Scientist: The target is a bacterial DNA ligase D 3'-phosphoesterase domain-containing protein.

Target sequence: MRAYVLHKHKADKAGLHYDFRYERNGKLYSWALPKGMPPIGEKRLAIYTEPHSMEWKNFEGKIPKGEYGAGEVEIYDKGNLEIIEEKPSEKITFILNGRRYEGKYSLVRLDKEKWLMIKSSK

Starting minibinder sequence: QTLDEAFDEFLERLIGGGKVPGSEFLPALRVFYENVGAPDSNADYFASFVDEDEDYTRNDIRVMFFHTMHALRRELRRQ

Structure prediction before any mutation:
């Protein structure tokens, strides 16, 4: 079981979006989701960003002005995920066990920082 | 005027309120990058994230622009 957090990010410059983060090897690997988590049977853009330290697993509050991602961050969902397949630079398939989001998802890399988050039917 | 500020003005003129399809946004984006003198490769990189068949709000595009430009700026600093 790996840690999972979904941050609702009211970024000063970028605007409102969600950050999906999951634990791998002591870091929180992260993707920005401009349109949020996909509904069942759909896929949505996920933009790979820098991994964060594990302190972010429970972080809520302000990111200071001048820093990347300055704005307000709150935990929108959290829980665990079970890895089904993990190819970190290509594809990650998992079962999500959050308070808001559950079920089978994939993160699939299309090119560089361009990924898709996909929620399987069911 | 910064690139970010110029982009915000461009978006306000292009979208106003509501949504724009990617097929309409992409030609306008090319003109914007030409007008500000930005490299073609930066325009191509950002354009690669835009799906012609998807509808975008101003917020969607701002989020996409911010994170993609940050990735490019980070890569240049590493080199």
């Amino acid at each position: 079981m790996r840690a999972y957090v979904l941050h609702k990010h009211k970024a000063d410059k970028a605007g409102l979006h969600y950050d999906f983060r999951y634990e791998r090897n002591g870091k929180l690997y992260s993707w920005a989701l401009p349109k949020g988590m996909p509904p069942i049977g759909e896929k949505r853009l996920a933009i790979y960003t820098e991994p964060h330290s594990m302190e972010w697993k429970n972080f809520e509050g302000k990111i200071p002005k001048g820093e990347y991602g300055a704005g307000e961050v709150e935990i929108y969902d959290k829980g665990n995920l079970e890895i089904i397949e993990e190819k970190p630079s290509e594809k990650i398939t998992f079962i999500l066990n959050g308070r808001r989001y559950e079920g089978k998802y994939s993160l699939v890399r299309l090119d560089k920082e361009k990924w898709l988050m996909i929620k399987s039917s069911k | 005027q910064t690139l970010d500020e110029a982009f915000d003005e461009f978006l306000e003129r292009l979208i106003g309120g509501g949504k724009v399809p990617g097929s309409e946004f992409l030609p306008a984006l090319r003109v914007f990058y030409e007008n500000v003198g930005a490299p073609d490769s930066n325009a191509d990189y950002f354009a690669s994230f835009v799906d012609e068949d998807e509808d975008y709000t101003r917020n969607d595009i701002r989020v996409m622009f911010f994170h993609t430009m940050h990735a490019l700026r980070r890569e240049l600093r590493r080199q």

Colleague: All structures and binding outcomes here are computed predictions, with no experiment behind them.

Scientist: The first mutant has arginine in place of Asp55, a binder loop residue with a backbone hydrogen bond to target Lys35. Does predicted binding go down?

Colleague: No, it stays about level. The bond persists, probably because it doesn't depend on the side chain. The starting design remains the baseline.

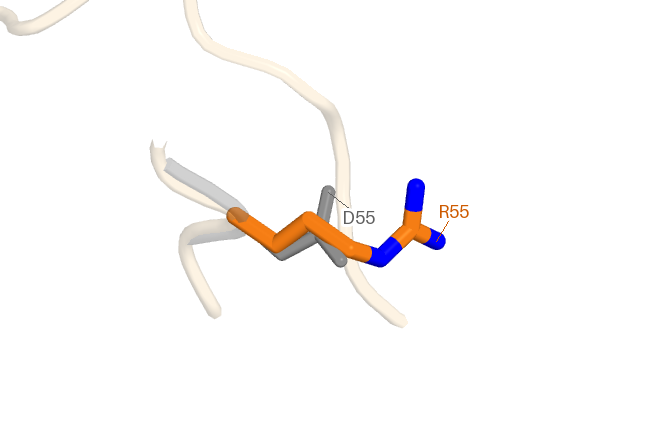
Arginine in place of Asp55, with the old side chain gray and the new orange; target residues, otherwise blue, are too distant to appear. Here and below, any dashes link polar atoms that lie close in one sampled model; the discussion ignores those that don't recur across predictions.

Scientist: Binder Arg62, in helix 4, hydrogen-bonds to the backbone of target Lys13. Is predicted binding diminished with valine in its place?

Colleague: Yes, greatly. Valine rests against target Ala14 but cannot make that bond, suggesting that a long, polar side chain suits this spot better.

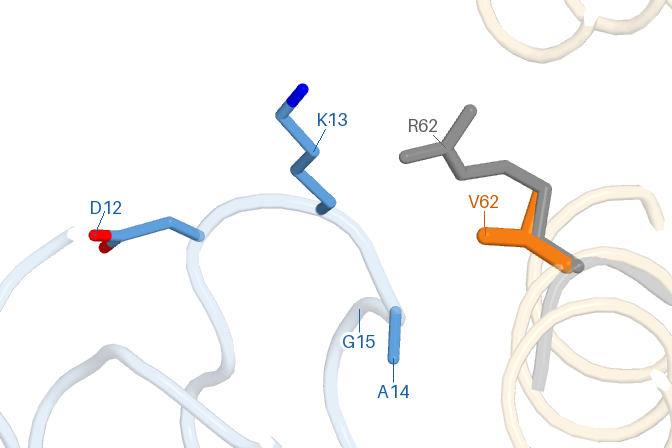
Valine in place of Arg62, near target Lys13 and Ala14.

Scientist: Binder Phe49, in helix 3, lies against target Leu45, Ile47, Glu113 and Lys114. Is glutamine in its place likely to harm binding?

Colleague: Yes, it is predicted to be very harmful. No reliable bound arrangement emerges. A polar amide is presumably a poor cover for the target's hydrophobic leucine and isoleucine.

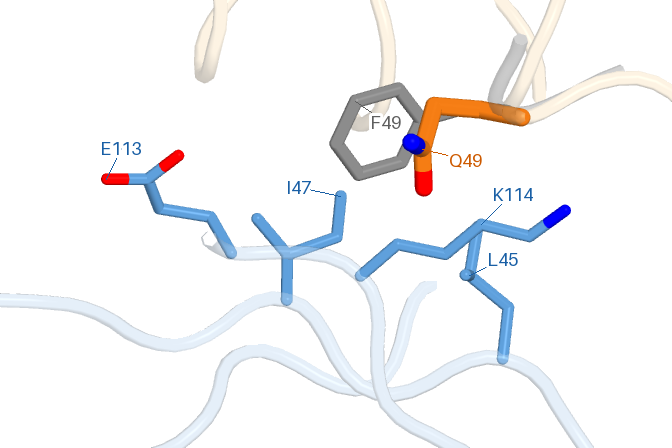
Glutamine in place of Phe49, overlaid on the baseline's pose beside target Leu45, Ile47, Glu113 and Lys114.

Scientist: Next, helix 4 gets phenylalanine in place of His67 and histidine in place of Glu75. His67 hydrogen-bonds to target His17 and Tyr68 and touches Ala32, Ile47 and Thr49; Glu75 has no lasting contact. Stronger binder, weaker binder or no change?

Colleague: Stronger, as modelled, and this becomes the baseline. Phe67 gives up the hydrogen bonds but nestles against target His17, Ala32, Ile47 and Thr49, while His75 touches and hydrogen-bonds to target Glu113. Either nonpolar packing or the new bond could explain the gain, since the edits come together.

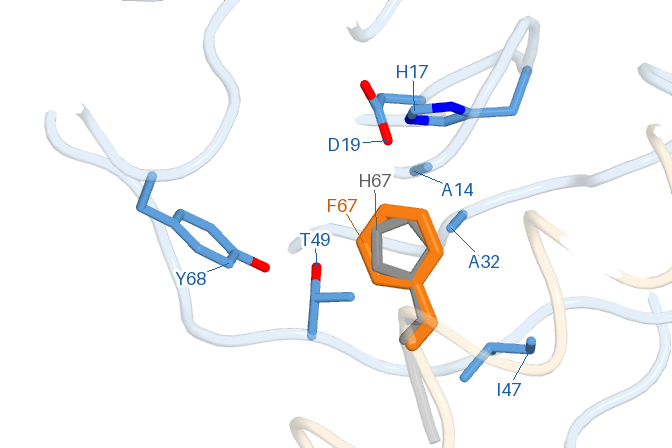
Phenylalanine in place of His67, among target His17, Ala32, Ile47, Thr49 and Tyr68.

Scientist: Does predicted binding go down with leucine in place of Phe49, whose ring covers target Leu45, Ile47, Glu113 and Lys114?

Colleague: Yes, it goes down. Leucine keeps target Leu45 and Lys114 but misses the other two, so being hydrophobic seems insufficient without the ring's reach.

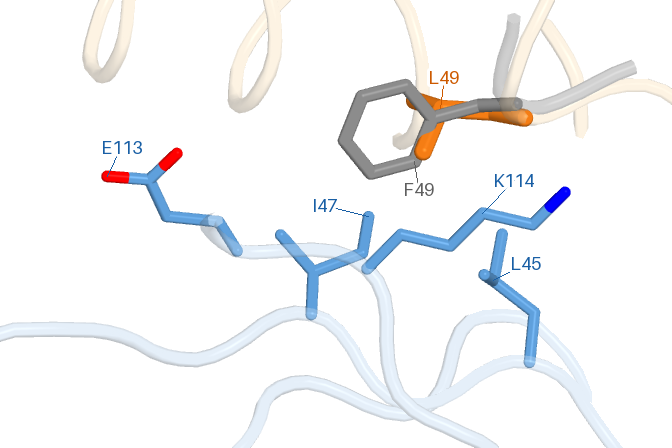
Leucine in place of Phe49, beside target Leu45, Ile47, Glu113 and Lys114.

Scientist: Take tyrosine in place of Phe49, on that same patch, plus aspartate in place of Phe67, which meets target His17, Ala32, Ile47 and Thr49. Is modelled binding diminished?

Colleague: Yes, severely, and the binder cannot be placed with confidence. Burying aspartate's charge may be costly, but tyrosine's added hydroxyl could also contribute.

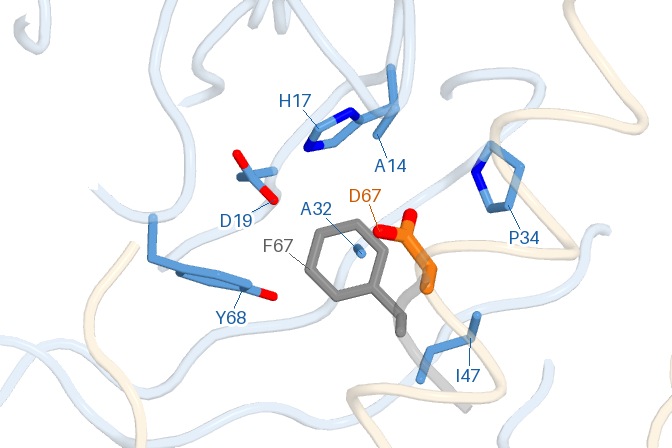
Aspartate in place of Phe67, near target His17, Asp19, Ala32 and Ile47.

Scientist: Is threonine in place of Phe67, facing those same four target residues, likely to be harmful?

Colleague: No, it is predicted to be about neutral, so the baseline keeps phenylalanine. Thr67 touches only target Ile47, which binder Thr68 now also reaches, perhaps compensating. A ring appears optional here.

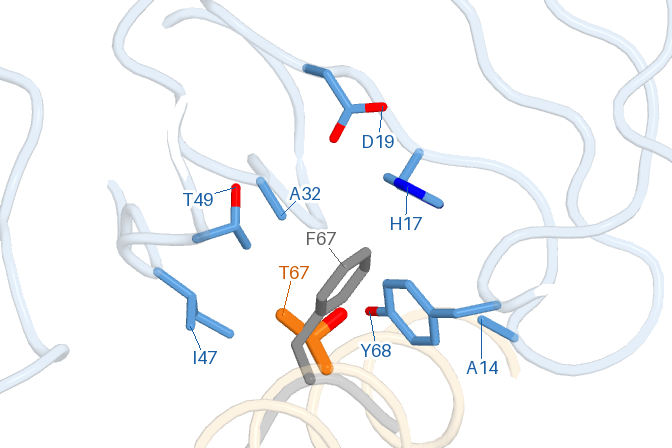
Threonine in place of Phe67, among target His17, Ala32, Ile47 and Thr49.

Scientist: Binder Asp60, in helix 4, lies against target Lys35 and forms a salt bridge with it. How would you sort glutamate in its place: stronger, weaker or unchanged?

Colleague: A stronger binder in the prediction, so Glu60 joins the baseline. The contacts stay the same and don't explain the gain, though the extra methylene might let the charges meet more comfortably.

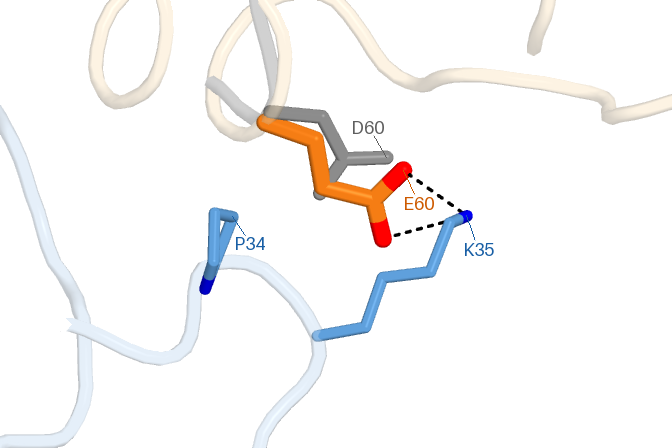
Glutamate in place of Asp60, beside target Pro34 and Lys35.

Scientist: Binder Val63, in helix 4, shares a backbone hydrogen bond with target Ala14 and touches Gly15, His17 and Pro34. Does computed binding drop with phenylalanine in its place?

Colleague: Yes, sharply. The bond survives and the ring trades target Gly15 for Ala32, but binder Met64 loses target Pro34 and Leu45, and binder Phe66 loses target Tyr68. The bulk probably pries its neighbours away.

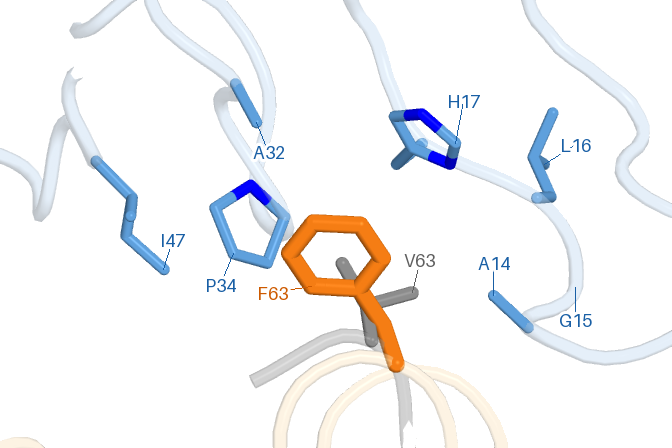
Phenylalanine in place of Val63, among target Ala14, Gly15, His17, Ala32 and Pro34.

Scientist: Now the binder has glycine in place of Ser48, in helix 3, and valine in place of Leu72, in helix 4. Ser48 makes a backbone hydrogen bond to target Lys114; Leu72 has no regular target partner. Is predicted binding diminished?

Colleague: Yes, diminished, although unchanged contacts offer no explanation. Both replacements favor helices less, so either might loosen the fold.

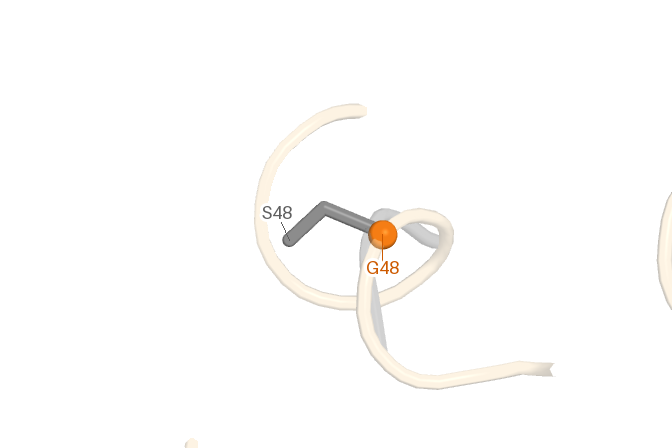
Glycine in place of Ser48, with no target residue near enough to show.

Scientist: Binder Ala6, in helix 1, makes no consistent contact with the target. Is lysine in its place likely to hurt?

Colleague: No, expected binding is about the same. Lysine doesn't engage the target either, which probably explains it, and the edit isn't kept.

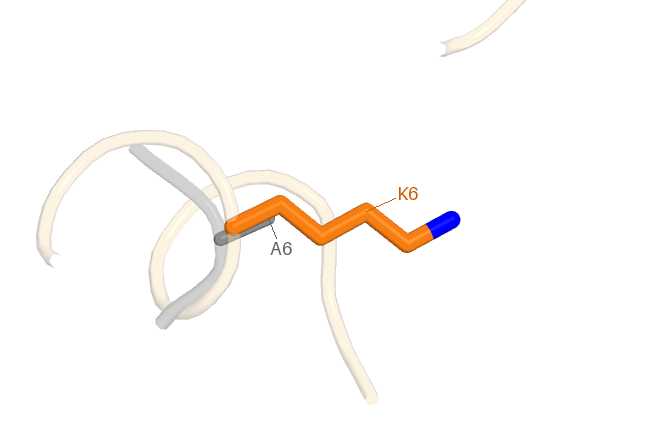
Lysine in place of Ala6, with no target residue close by.

Scientist: Which bin takes aspartate in place of Phe49, the ring on target Leu45, Ile47, Glu113 and Lys114: stronger, weaker or unchanged?

Colleague: Much weaker, by prediction. Aspartate retains only Leu45, and a new hydrogen bond from binder His70 to target Glu50 doesn't make up for it. A short, charged group likely suits this greasy patch poorly.

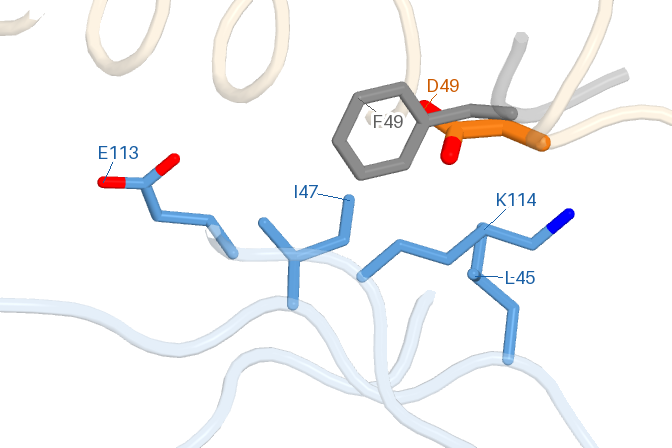
Aspartate in place of Phe49, beside target Leu45, Ile47, Glu113 and Lys114.

Scientist: Consider serine in place of Asn35, in binder helix 2, with lysine in place of Arg62. Asn35 has no stable target contact, and in this baseline Arg62 only grazes target Lys13 and Ala14. Does predicted binding fall?

Colleague: No, it stays roughly level, and neither edit is kept. Ser35 remains unengaged and Lys62 brushes the same pair, so the interface seems little altered.

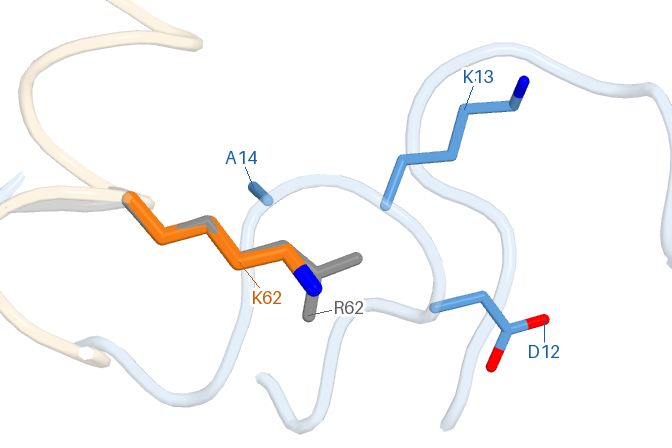
Lysine in place of Arg62 in the double mutant, near target Asp12, Lys13 and Ala14.

Scientist: With only lysine in place of Arg62, at that light contact with target Lys13 and Ala14, is modelled binding diminished?

Colleague: No, it is essentially undiminished, and the baseline stands. Lysine skims the same residues. Unlike valine, it preserves length and positive charge, which may be what matters.

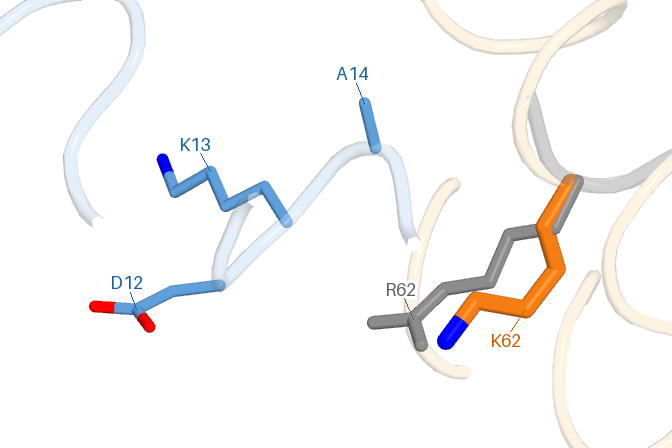
Lysine in place of Arg62 alone, near target Asp12, Lys13 and Ala14.

Scientist: Helix 4 now takes leucine in place of Glu60, which pairs with target Lys35, and glutamate in place of Phe66, which touches target Lys13, Ala14 and Tyr68. Is that likely to be harmful?

Colleague: Yes, it is predicted to harm binding. Leu60 touches target Pro34 and Lys35 without a salt bridge, and binder Glu54, Asp55 and Tyr56 each lose a contact with that lysine. Glu66 loses target Tyr68, though it and binder Asp4 gain salt bridges to target Lys13. The losses apparently outweigh the gains, but neither edit can be singled out.

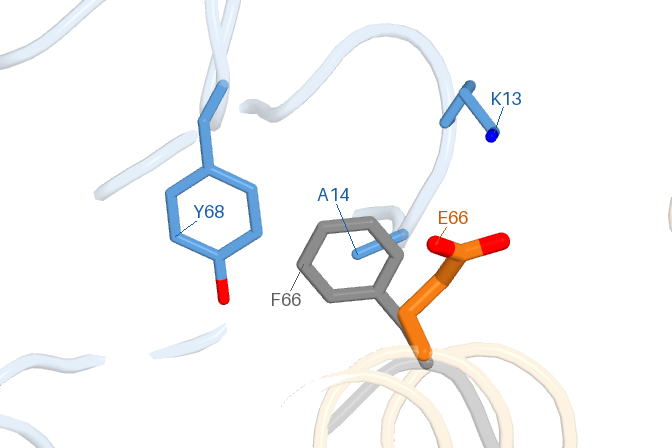
Glutamate in place of Phe66, beside target Lys13, Ala14 and Tyr68.

Scientist: Binder Glu54, in the loop, leans on target Lys35 and forms a salt bridge with it. With tryptophan in its place, is binding stronger, weaker or unchanged?

Colleague: Far weaker, as computed. Tryptophan still touches the lysine, but the bridge is gone and binder Met64 loses target Pro34. Bulk seems no substitute for negative charge here.

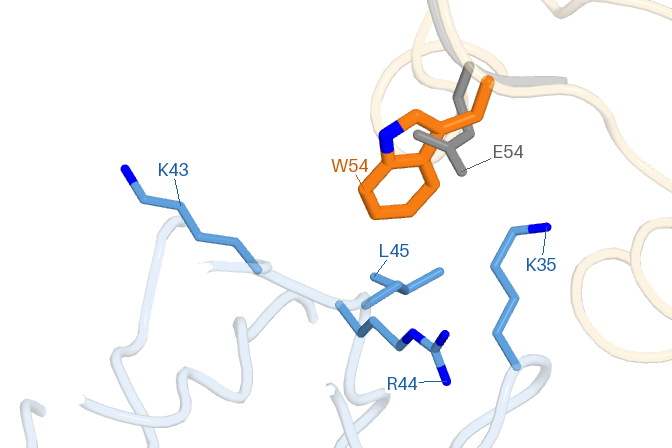
Tryptophan in place of Glu54, near target Lys35, Lys43, Arg44 and Leu45.

Scientist: Combine leucine in place of Phe49, which covers target Leu45, Ile47, Glu113 and Lys114, with lysine in place of Arg62, which grazes target Lys13 and Ala14. Does predicted binding go down?

Colleague: Yes, a long way. Leu49 again misses target Ile47 and Glu113, while Lys62 keeps its faint contacts. The single edits point to leucine as the main cause, though the contacts don't explain why this drop exceeds leucine's on the earlier baseline.

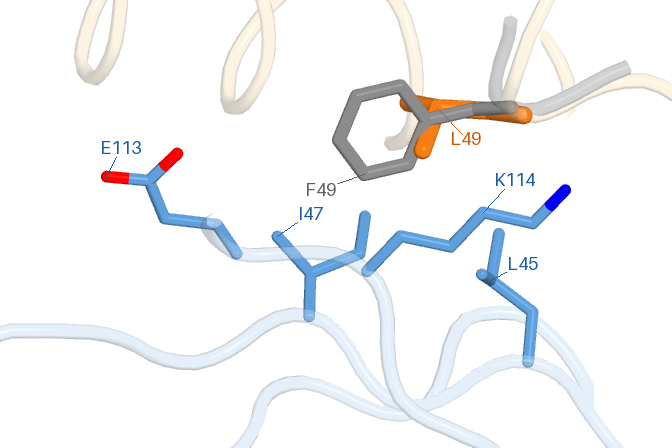
Leucine in place of Phe49 in the double mutant, beside target Leu45, Ile47, Glu113 and Lys114.

Scientist: Which design comes out best overall?

Colleague: The one with glutamate in place of Asp60, phenylalanine in place of His67 and histidine in place of Glu75. It is predicted to bind better than the start, with a confidently modelled interface.

Its sequence is: QTLDEAFDEFLERLIGGGKVPGSEFLPALRVFYENVGAPDSNADYFASFVDEDEDYTRNEIRVMFFFTMHALRRHLRRQ

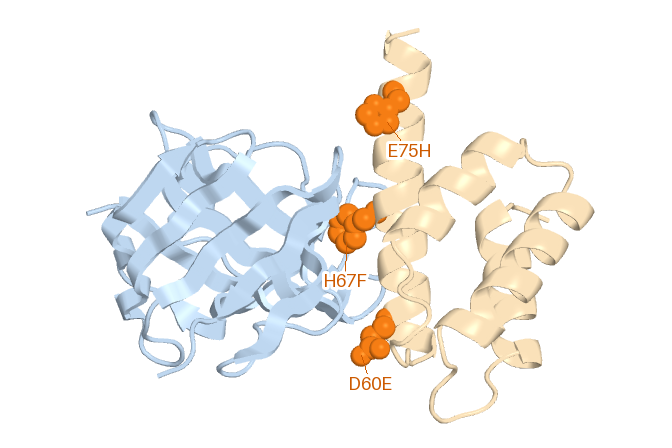
The final complex, with the target pale blue, the binder pale orange and the side chains that differ from the start as orange spheres.

Scientist: What does this target want from a binder?

Colleague: The predictions favor phenylalanine at binder position 49, covering target Leu45 and Ile47, and acidic residues at binder positions 54 and 60 around target Lys35, with glutamate preferred at 60. Along helix 4, they favor compact valine at 63 and a long, positive side chain at 62. Phe67 and His75 help as a pair, although threonine serves about as well at 67.

They argue against smaller or polar replacements at 49, bulk at 63, valine at 62 and tryptophan at 54. Glycine at 48, tyrosine at 49, leucine at 60, acids at 66 or 67 and valine at 72 also warrant caution, though each appears only alongside another edit.